# Minibinder design against a DUF1993 domain-containing protein

The target was a DUF1993 domain-containing protein from Myxococcia.

Target sequence: MSSNLYDATVPIFTKHLTGANKWLDKAAAFAEAKKFDVQVLMDARLAPDQYHFIKQIQGACDQAKYTVAKLTGKEPPSHPDNERTINEVRARLKTAVDYLGTFKREEFNGAEERACKHTWMPASLRGGDYLDHFCLPNFHFHMTTAYAILRHNGVDVGKNDYIVELPFPKT

Starting binder sequence: DFAEELNDELDEAGLPNPFLRRLIDRVAAGEASGDDDDFDPMSDTEPMTEETLRAVVANAIELHRIRQ

Predicted complex (target, then binder):
Amino acid sequence: MSSNLYDATVPIFTKHLTGANKWLDKAAAFAEAKKFDVQVLMDARLAPDQYHFIKQIQGACDQAKYTVAKLTGKEPPSHPDNERTINEVRARLKTAVDYLGTFKREEFNGAEERACKHTWMPASLRGGDYLDHFCLPNFHFHMTTAYAILRHNGVDVGKNDYIVELPFPKT
Amino acid sequence: DFAEELNDELDEAGLPNPFLRRLIDRVAAGEASGDDDDFDPMSDTEPMTEETLRAVVANAIELHRIRQ
């Protein structure tokens, strides 16, 4: 049974972005327990010249957005990068998940062969290669960096918080 | 100068972070100025200005205290 690229994108991105809200819950609880402002974590960087936690989440949200829009031939909505606080980050995650929820599986018919291009690319990629070589690696780059910022600073997030759940067959 | 000031703040905080100190020195030498007009989707490094670097140092010191 050949897979539809919907199955590799919408439910996958939705699961991971929803899981990041639980990271924020843990970050807030950690800051409360250690008696500091969670904003310190929102502004934290893994390396000093890298983008901070909020920008990493913005990057992941944008990657999910552009992936599904390009694969279905739609113009994505604008989501300005103006979040400053943990509650605004929660809202950004919800905005991304809500957008993903507007897609139907049949809109991805033919997406594997659709020409996908951003202005920085020298040529189009077929949708399957666009997803596999750019979209998924870049999404996980941002998500993993955001995870690592929290973990490095002592927030109790682990691999189970990242993977969330596995789609075991129902018996 | 801001490099001496920032390195003094790191010394006072007991934060040895050699990478951050090298970044401070690069910005002071004019080597780390960002090009805001060039979009690169493969980049994960932020253009480093004096203002950004001051914020980065302040945040690093606060995180260092938290991890103590």

All structures and binding outcomes described here came from computation, not measurement.

## Phe19Asp

After Phe19Asp, the binder showed about the same predicted affinity as the starting design, which remained the incumbent. Phe19, in the binder's second helix, had rested against Pro48 and Asp49 in a target loop. The smaller, charged aspartate reached only Pro48. Since the exchange made little difference, the aromatic ring probably contributed little.

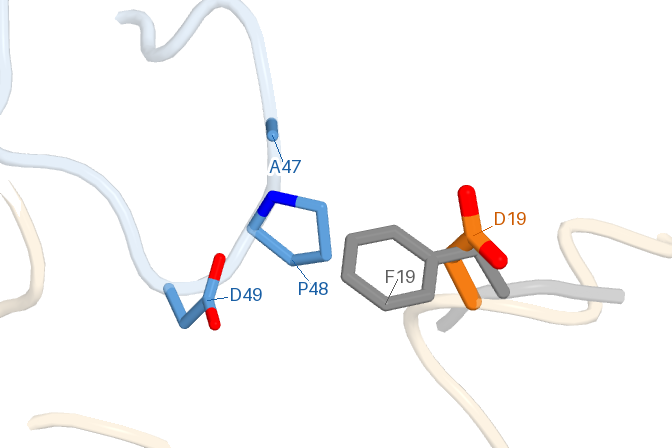
Phe19Asp near target Ala47, Pro48 and Asp49, with the old side chain in gray, the new one in orange and target residues in blue. Here and below, any dashes link polar atoms that lie close in one sampled model; the text follows the consensus of the predictions, so the two can differ.

## Pro41Leu + Thr45Asn

Bearing Pro41Leu + Thr45Asn, the binder was predicted to bind less strongly than the incumbent, and the candidate was dropped. Both positions lay in the binder loop preceding the third helix. Pro41 had leaned on target Trp120, whereas leucine met target Asp62, Tyr66, His118 and Phe134 and hydrogen-bonded through its backbone to Asn138. Binder Ser43 also gained a hydrogen bond to target Tyr51.

Asn45, however, only grazed target Asp49 and Tyr51, where threonine had sat against Asp49. That looser fit, or the loss of proline's rigidity, may have outweighed the new contacts.

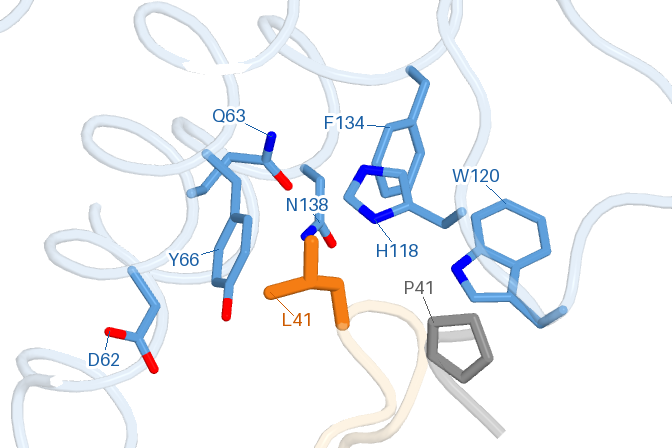
Pro41Leu with target residues including Tyr66, His118, Trp120, Phe134 and Asn138.

## Thr45Ile

There was reason to expect that Thr45Ile made binding stronger, and this candidate became the incumbent. Isoleucine lay against target Asp49 just as threonine had, and binder Arg67 gained a hydrogen bond to target His152. Isoleucine keeps threonine's branched shape but is larger and nonpolar, so it may have covered this part of the target loop better.

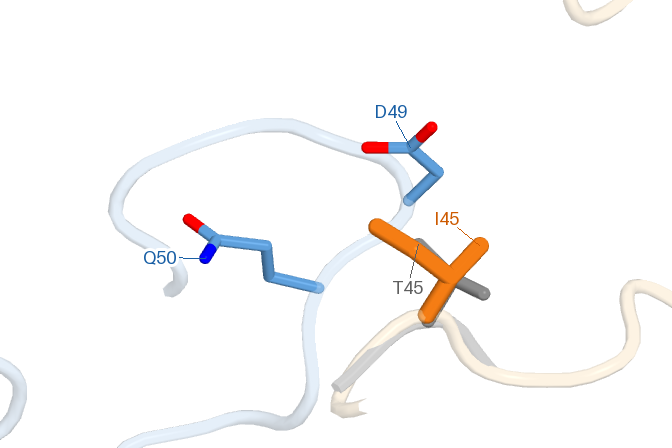
Thr45Ile beside target Asp49 and Gln50.

## Pro16Tyr + Asp35Pro + His64Phe

With Pro16Tyr + Asp35Pro + His64Phe, the binder showed a gain in computed affinity over the incumbent, and all three changes were carried forward. Positions 16 and 35 lay in binder loops and position 64 in the third helix, and none touched the target consistently before or after. Binder Met42 lost contact with target Trp120, and binder Arg67 lost its bond to target His152. The contacts did not explain the gain, and no single change could be credited.

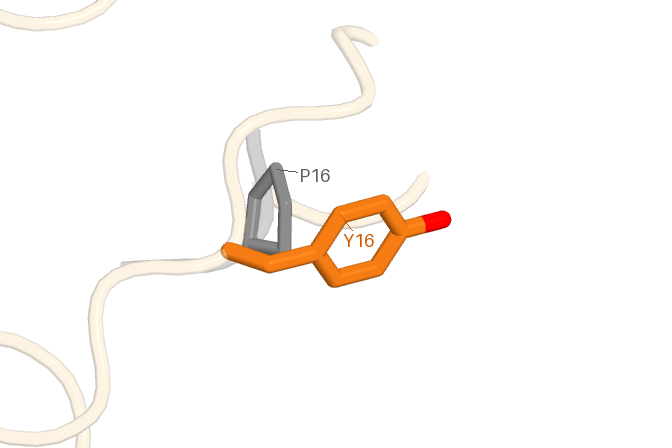
Pro16Tyr, with no target residue close enough to draw.

## Ile45Thr + Glu46Asp + Met48Arg

Carrying Ile45Thr + Glu46Asp + Met48Arg, the binder was modelled as binding less strongly, so the incumbent stayed. Binder loop residue Glu46 had formed a salt bridge with target Arg45, touched Tyr51 and made a backbone-to-backbone hydrogen bond with Asp49. Aspartate kept the salt bridge and the Tyr51 contact but lost the backbone bond, perhaps because its shorter side chain pulled the loop out of position.

Thr45 and Arg48 still met target Asp49, although the arginine formed no salt bridge with it. Binder Asp44 lost a hydrogen bond to target Gln56. Undoing the favorable isoleucine may also have contributed.

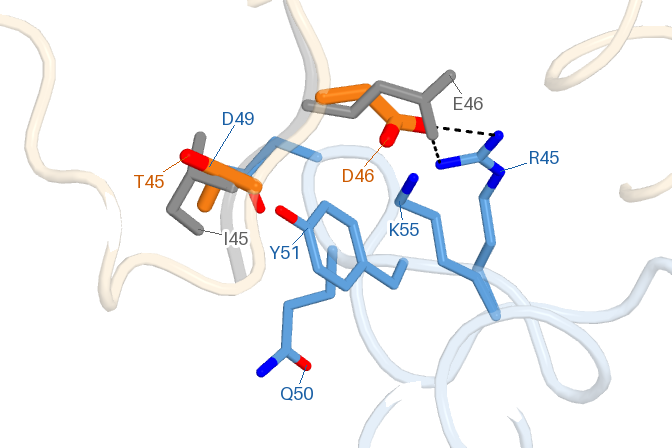
Glu46Asp and Ile45Thr with target Arg45, Asp49, Gln50, Tyr51 and Lys55.

## Met48Gln + Leu63Ala + Phe64His

Met48Gln + Leu63Ala + Phe64His was expected to make binding weaker and was not kept. Leu63, in the binder's third helix, had nestled against target Val40, Ala44 and Asn153. Alanine only brushed Val40 and Asn153, suggesting that it left this largely nonpolar spot underfilled.

Gln48 preserved the contact with target Asp49, and position 64 stayed clear of the target. Binder Arg67 came to touch target His152, while binder Asp44 stopped resting against target Tyr51. The smaller side chain at 63 was a plausible cause, though it was not tested alone.

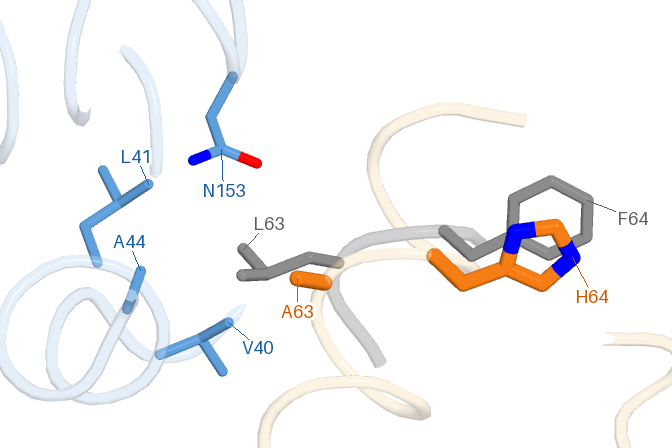
Leu63Ala and Phe64His, shown with target Val40, Leu41, Ala44 and Asn153.

## Glu9Ala

Glu9Ala left the binder at about the incumbent's predicted affinity and was not adopted. Position 9, in the binder's first helix, had no lasting contact with the target as either residue, so its charge appeared dispensable.

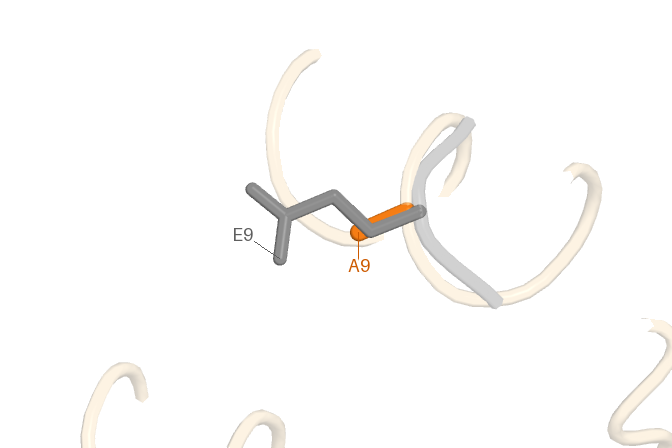
Glu9Ala, with no target residue within drawing range.

## Asn7His

Bearing Asn7His, the binder was predicted to bind with essentially unchanged strength, and the incumbent stood. Neither asparagine nor histidine at this first-helix position engaged the target steadily, consistent with a site that tolerated either polar side chain.

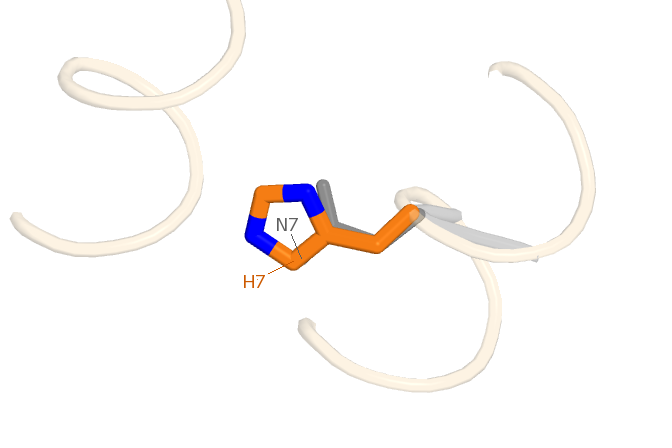
Asn7His, with no target residue near enough to show.

## Leu23Tyr + Glu46His

There was reason to expect that Leu23Tyr + Glu46His made binding much weaker, and the candidate was discarded. Leu23, in the binder's second helix, had covered target Pro48 and Asp49, but the bulkier tyrosine met only Asp49. His46 touched target Arg45, Gln50 and Tyr51, kept the backbone bond to Asp49, and hydrogen-bonded to Arg45 and the Gln50 backbone. Lacking a negative charge, it could not keep the salt bridge to Arg45.

Binder Asp44 also lost its backbone bond and packing with target Tyr51, along with its bond to Gln56. The histidine's new contacts apparently could not offset these losses, though either change might have been responsible.

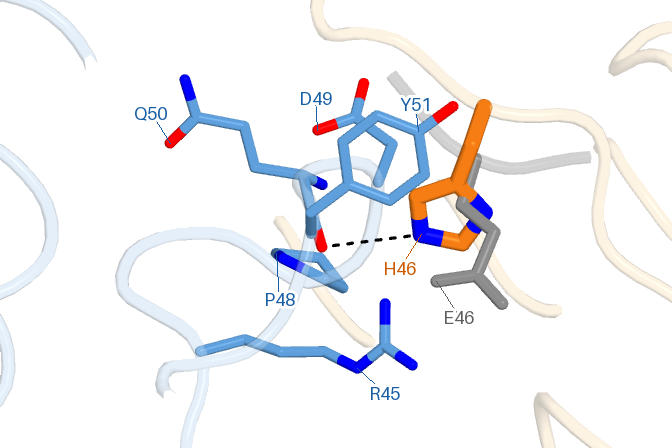
Glu46His against target Arg45, Pro48, Asp49, Gln50 and Tyr51.

## Met42Val + Val56Glu

After Met42Val + Val56Glu, computed affinity was roughly level with the incumbent's, and neither change was retained. Val42, in the binder loop, kept methionine's contact with target Phe134 and added Trp120. Glu56, in the third helix, lay against target Arg45 and Pro48 as valine had, and formed a salt bridge with Arg45.

Binder Ile45 also reached target Gln50, binder Met48 reached target Arg45, and binder Glu46 paired with target Lys55. The extra contacts brought no clear benefit, possibly because pairing charges carries a cost in stripping away their water.

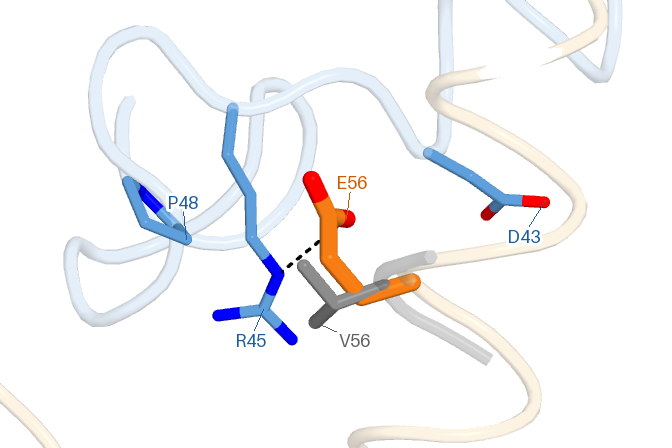
Val56Glu near target Asp43, Arg45 and Pro48.

## Leu6Met + Ser33Thr

With Leu6Met + Ser33Thr, the binder was predicted to bind more strongly, and this candidate replaced the incumbent. Neither position 6, in the binder's first helix, nor position 33, in a loop, held a steady target contact before or after. These conservative changes may have acted through the binder's own fold, but the contacts offered no explanation.

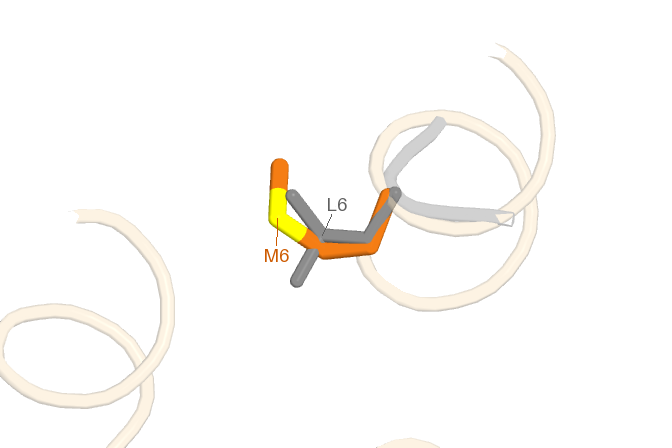
Leu6Met, with no target residue close enough to appear.

## Asp44Gln + Asn59Met + Ile66Glu

Asp44Gln + Asn59Met + Ile66Glu was expected to weaken binding greatly and was rejected. The candidate could not be placed reliably on the target, so its new contacts were unknown.

In the incumbent, binder loop residue Asp44 hydrogen-bonded to target Gln50 and Gln56, paired backbones with Tyr51 and lay against Phe141. In the third helix, Asn59 bonded to the backbone of target Val40 and touched Asp43, while Ile66 rested on target Phe30 and Phe36. Glutamine is longer than aspartate and uncharged, methionine lacks asparagine's amide, and glutamate is a poor partner for aromatic faces. Any of these mismatches could have mattered.

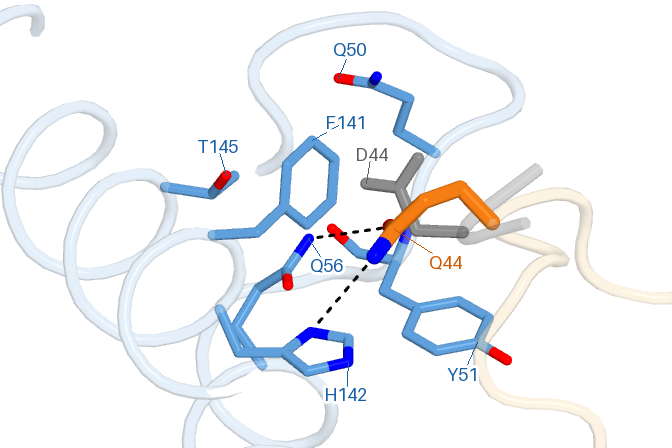
Asp44Gln with target residues including Gln50, Tyr51, Gln56 and Phe141.

## Tyr16Asp + Phe19His + Ile45Thr

After Tyr16Asp + Phe19His + Ile45Thr, the binder showed a loss in predicted affinity, and the incumbent was kept. Position 16 remained out of steady contact. His19 touched target Pro48 but no longer Asp49, Thr45 still met target Asp49, and binder Asp44 lost its bond to target Gln56. Aspartate at 19 had given up the same contact with little effect, so the changes at 45 or 16 seemed likelier causes.

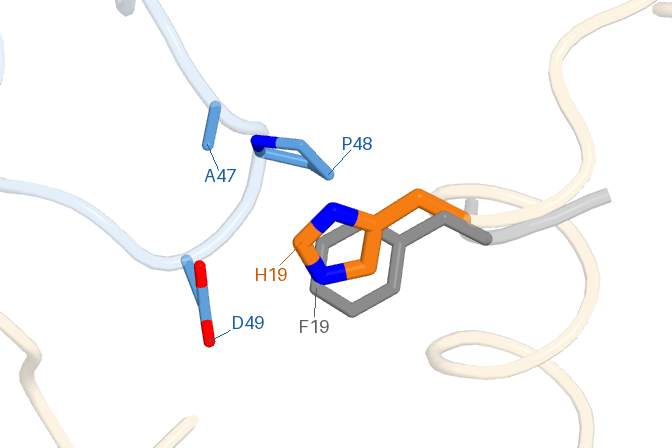
Phe19His beside target Ala47, Pro48 and Asp49.

## Asp1Ser + Ile45Thr + Glu62Ala

Bearing Asp1Ser + Ile45Thr + Glu62Ala, the binder was computed to bind less strongly, and the changes were dropped. The binder's first residue made no steady target contact in either form, and Ala62 in the third helix kept glutamate's contact with target Val40. Thr45 touched target Gln50 as well as Asp49. The contacts revealed no obvious defect, but the result fitted the preference for isoleucine seen when position 45 was changed alone.

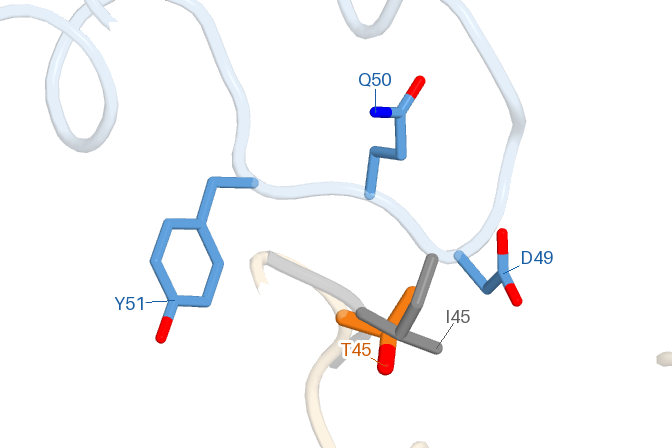
Ile45Thr next to target Asp49, Gln50 and Tyr51.

## Asn59Tyr + Leu63Asn

There was reason to expect that Asn59Tyr + Leu63Asn made binding far weaker, so the incumbent remained. Tyr59 still touched target Asp43 but lost asparagine's hydrogen bond to the Val40 backbone. Asn63 hydrogen-bonded to target Asn153 while giving up leucine's packing against Val40, Ala44 and Asn153. Binder Ile66 picked up contacts with target Val40 and Asn153. The new polar bond seemed a poor trade for the backbone bond and nonpolar fit lost together.

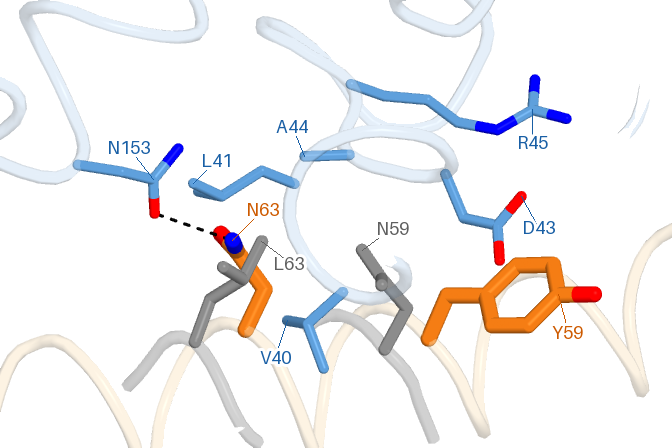
Leu63Asn and Asn59Tyr with target residues including Val40, Asp43, Ala44 and Asn153.

## Met48Leu + Leu63Phe + Ile66Val

Following Met48Leu + Leu63Phe + Ile66Val, the binder showed a large loss in modelled affinity, and the candidate was set aside. Leu48 kept the contact with target Asp49. Phe63 still met target Val40 and Asn153, and reached Phe36 and Leu41, but left Ala44. The shorter Val66 held target Phe36 but lost Phe30, and binder Arg67 lost both its hydrogen bond and its packing with target Asn153. The large ring may have nudged the helix out of place, while valine covered less aromatic surface.

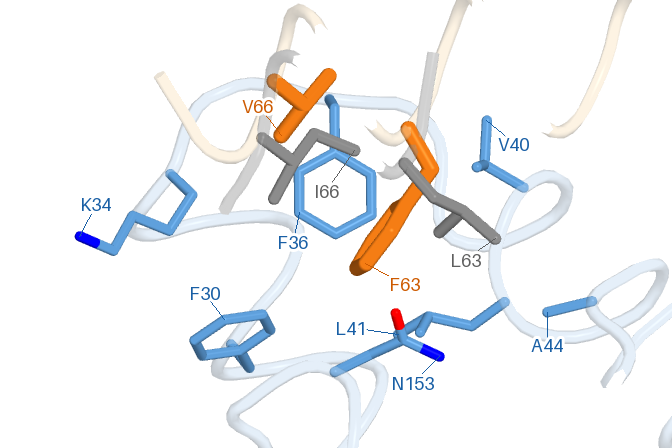
Leu63Phe and Ile66Val with target residues including Phe30, Phe36, Val40, Leu41 and Asn153.

## Final design

The best design carried Leu6Met + Pro16Tyr + Ser33Thr + Asp35Pro + Thr45Ile + His64Phe. It was predicted to bind far more strongly than the starting design, with a confidently modelled interface. Of the changed positions, only 45 steadily touched the target.

Final binder sequence: DFAEEMNDELDEAGLYNPFLRRLIDRVAAGEATGPDDDFDPMSDIEPMTEETLRAVVANAIELFRIRQ

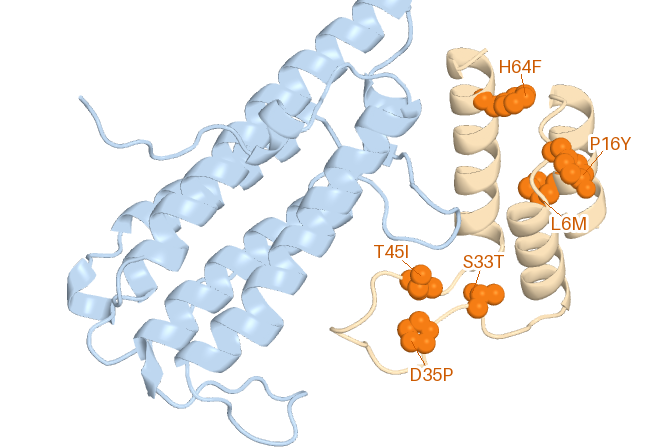
The final complex, with the target in pale blue, the binder in pale orange and side chains that differ from the start as orange spheres.

## What the predictions favored

The predictions favored a binder loop lying along the target's Arg45 to Tyr51 loop. This meant a short acidic Asp44 bonding to target Gln50 and Gln56, a branched nonpolar Ile45 against target Asp49, and Glu46 pairing with target Arg45, with backbone bonds from binder positions 44 and 46 securing the arrangement. Binder Pro41 and Met42 met target Trp120 and Phe134, while binder Leu20, Leu23 and Val56 covered target Pro48.

On the binder's third helix, they favored Asn59's amide for the target Val40 backbone, a medium-sized aliphatic Leu63 against target Val40 and Ala44, and Ile66 against target Phe30 and Phe36. Binder Arg67 added a bond to target Asn153. Binder positions 7, 9 and 19 tolerated the single changes tried.

The predictions argued against returning to threonine at 45, making position 63 smaller, polar or aromatic, and replacing Asp44, Glu46, Asn59 or Ile66. Apart from the threonine comparison, this evidence came from combined changes and was less certain for any one position. Extra contacts alone were a poor guide to predicted affinity, especially when they came at the expense of existing backbone bonds or close nonpolar packing.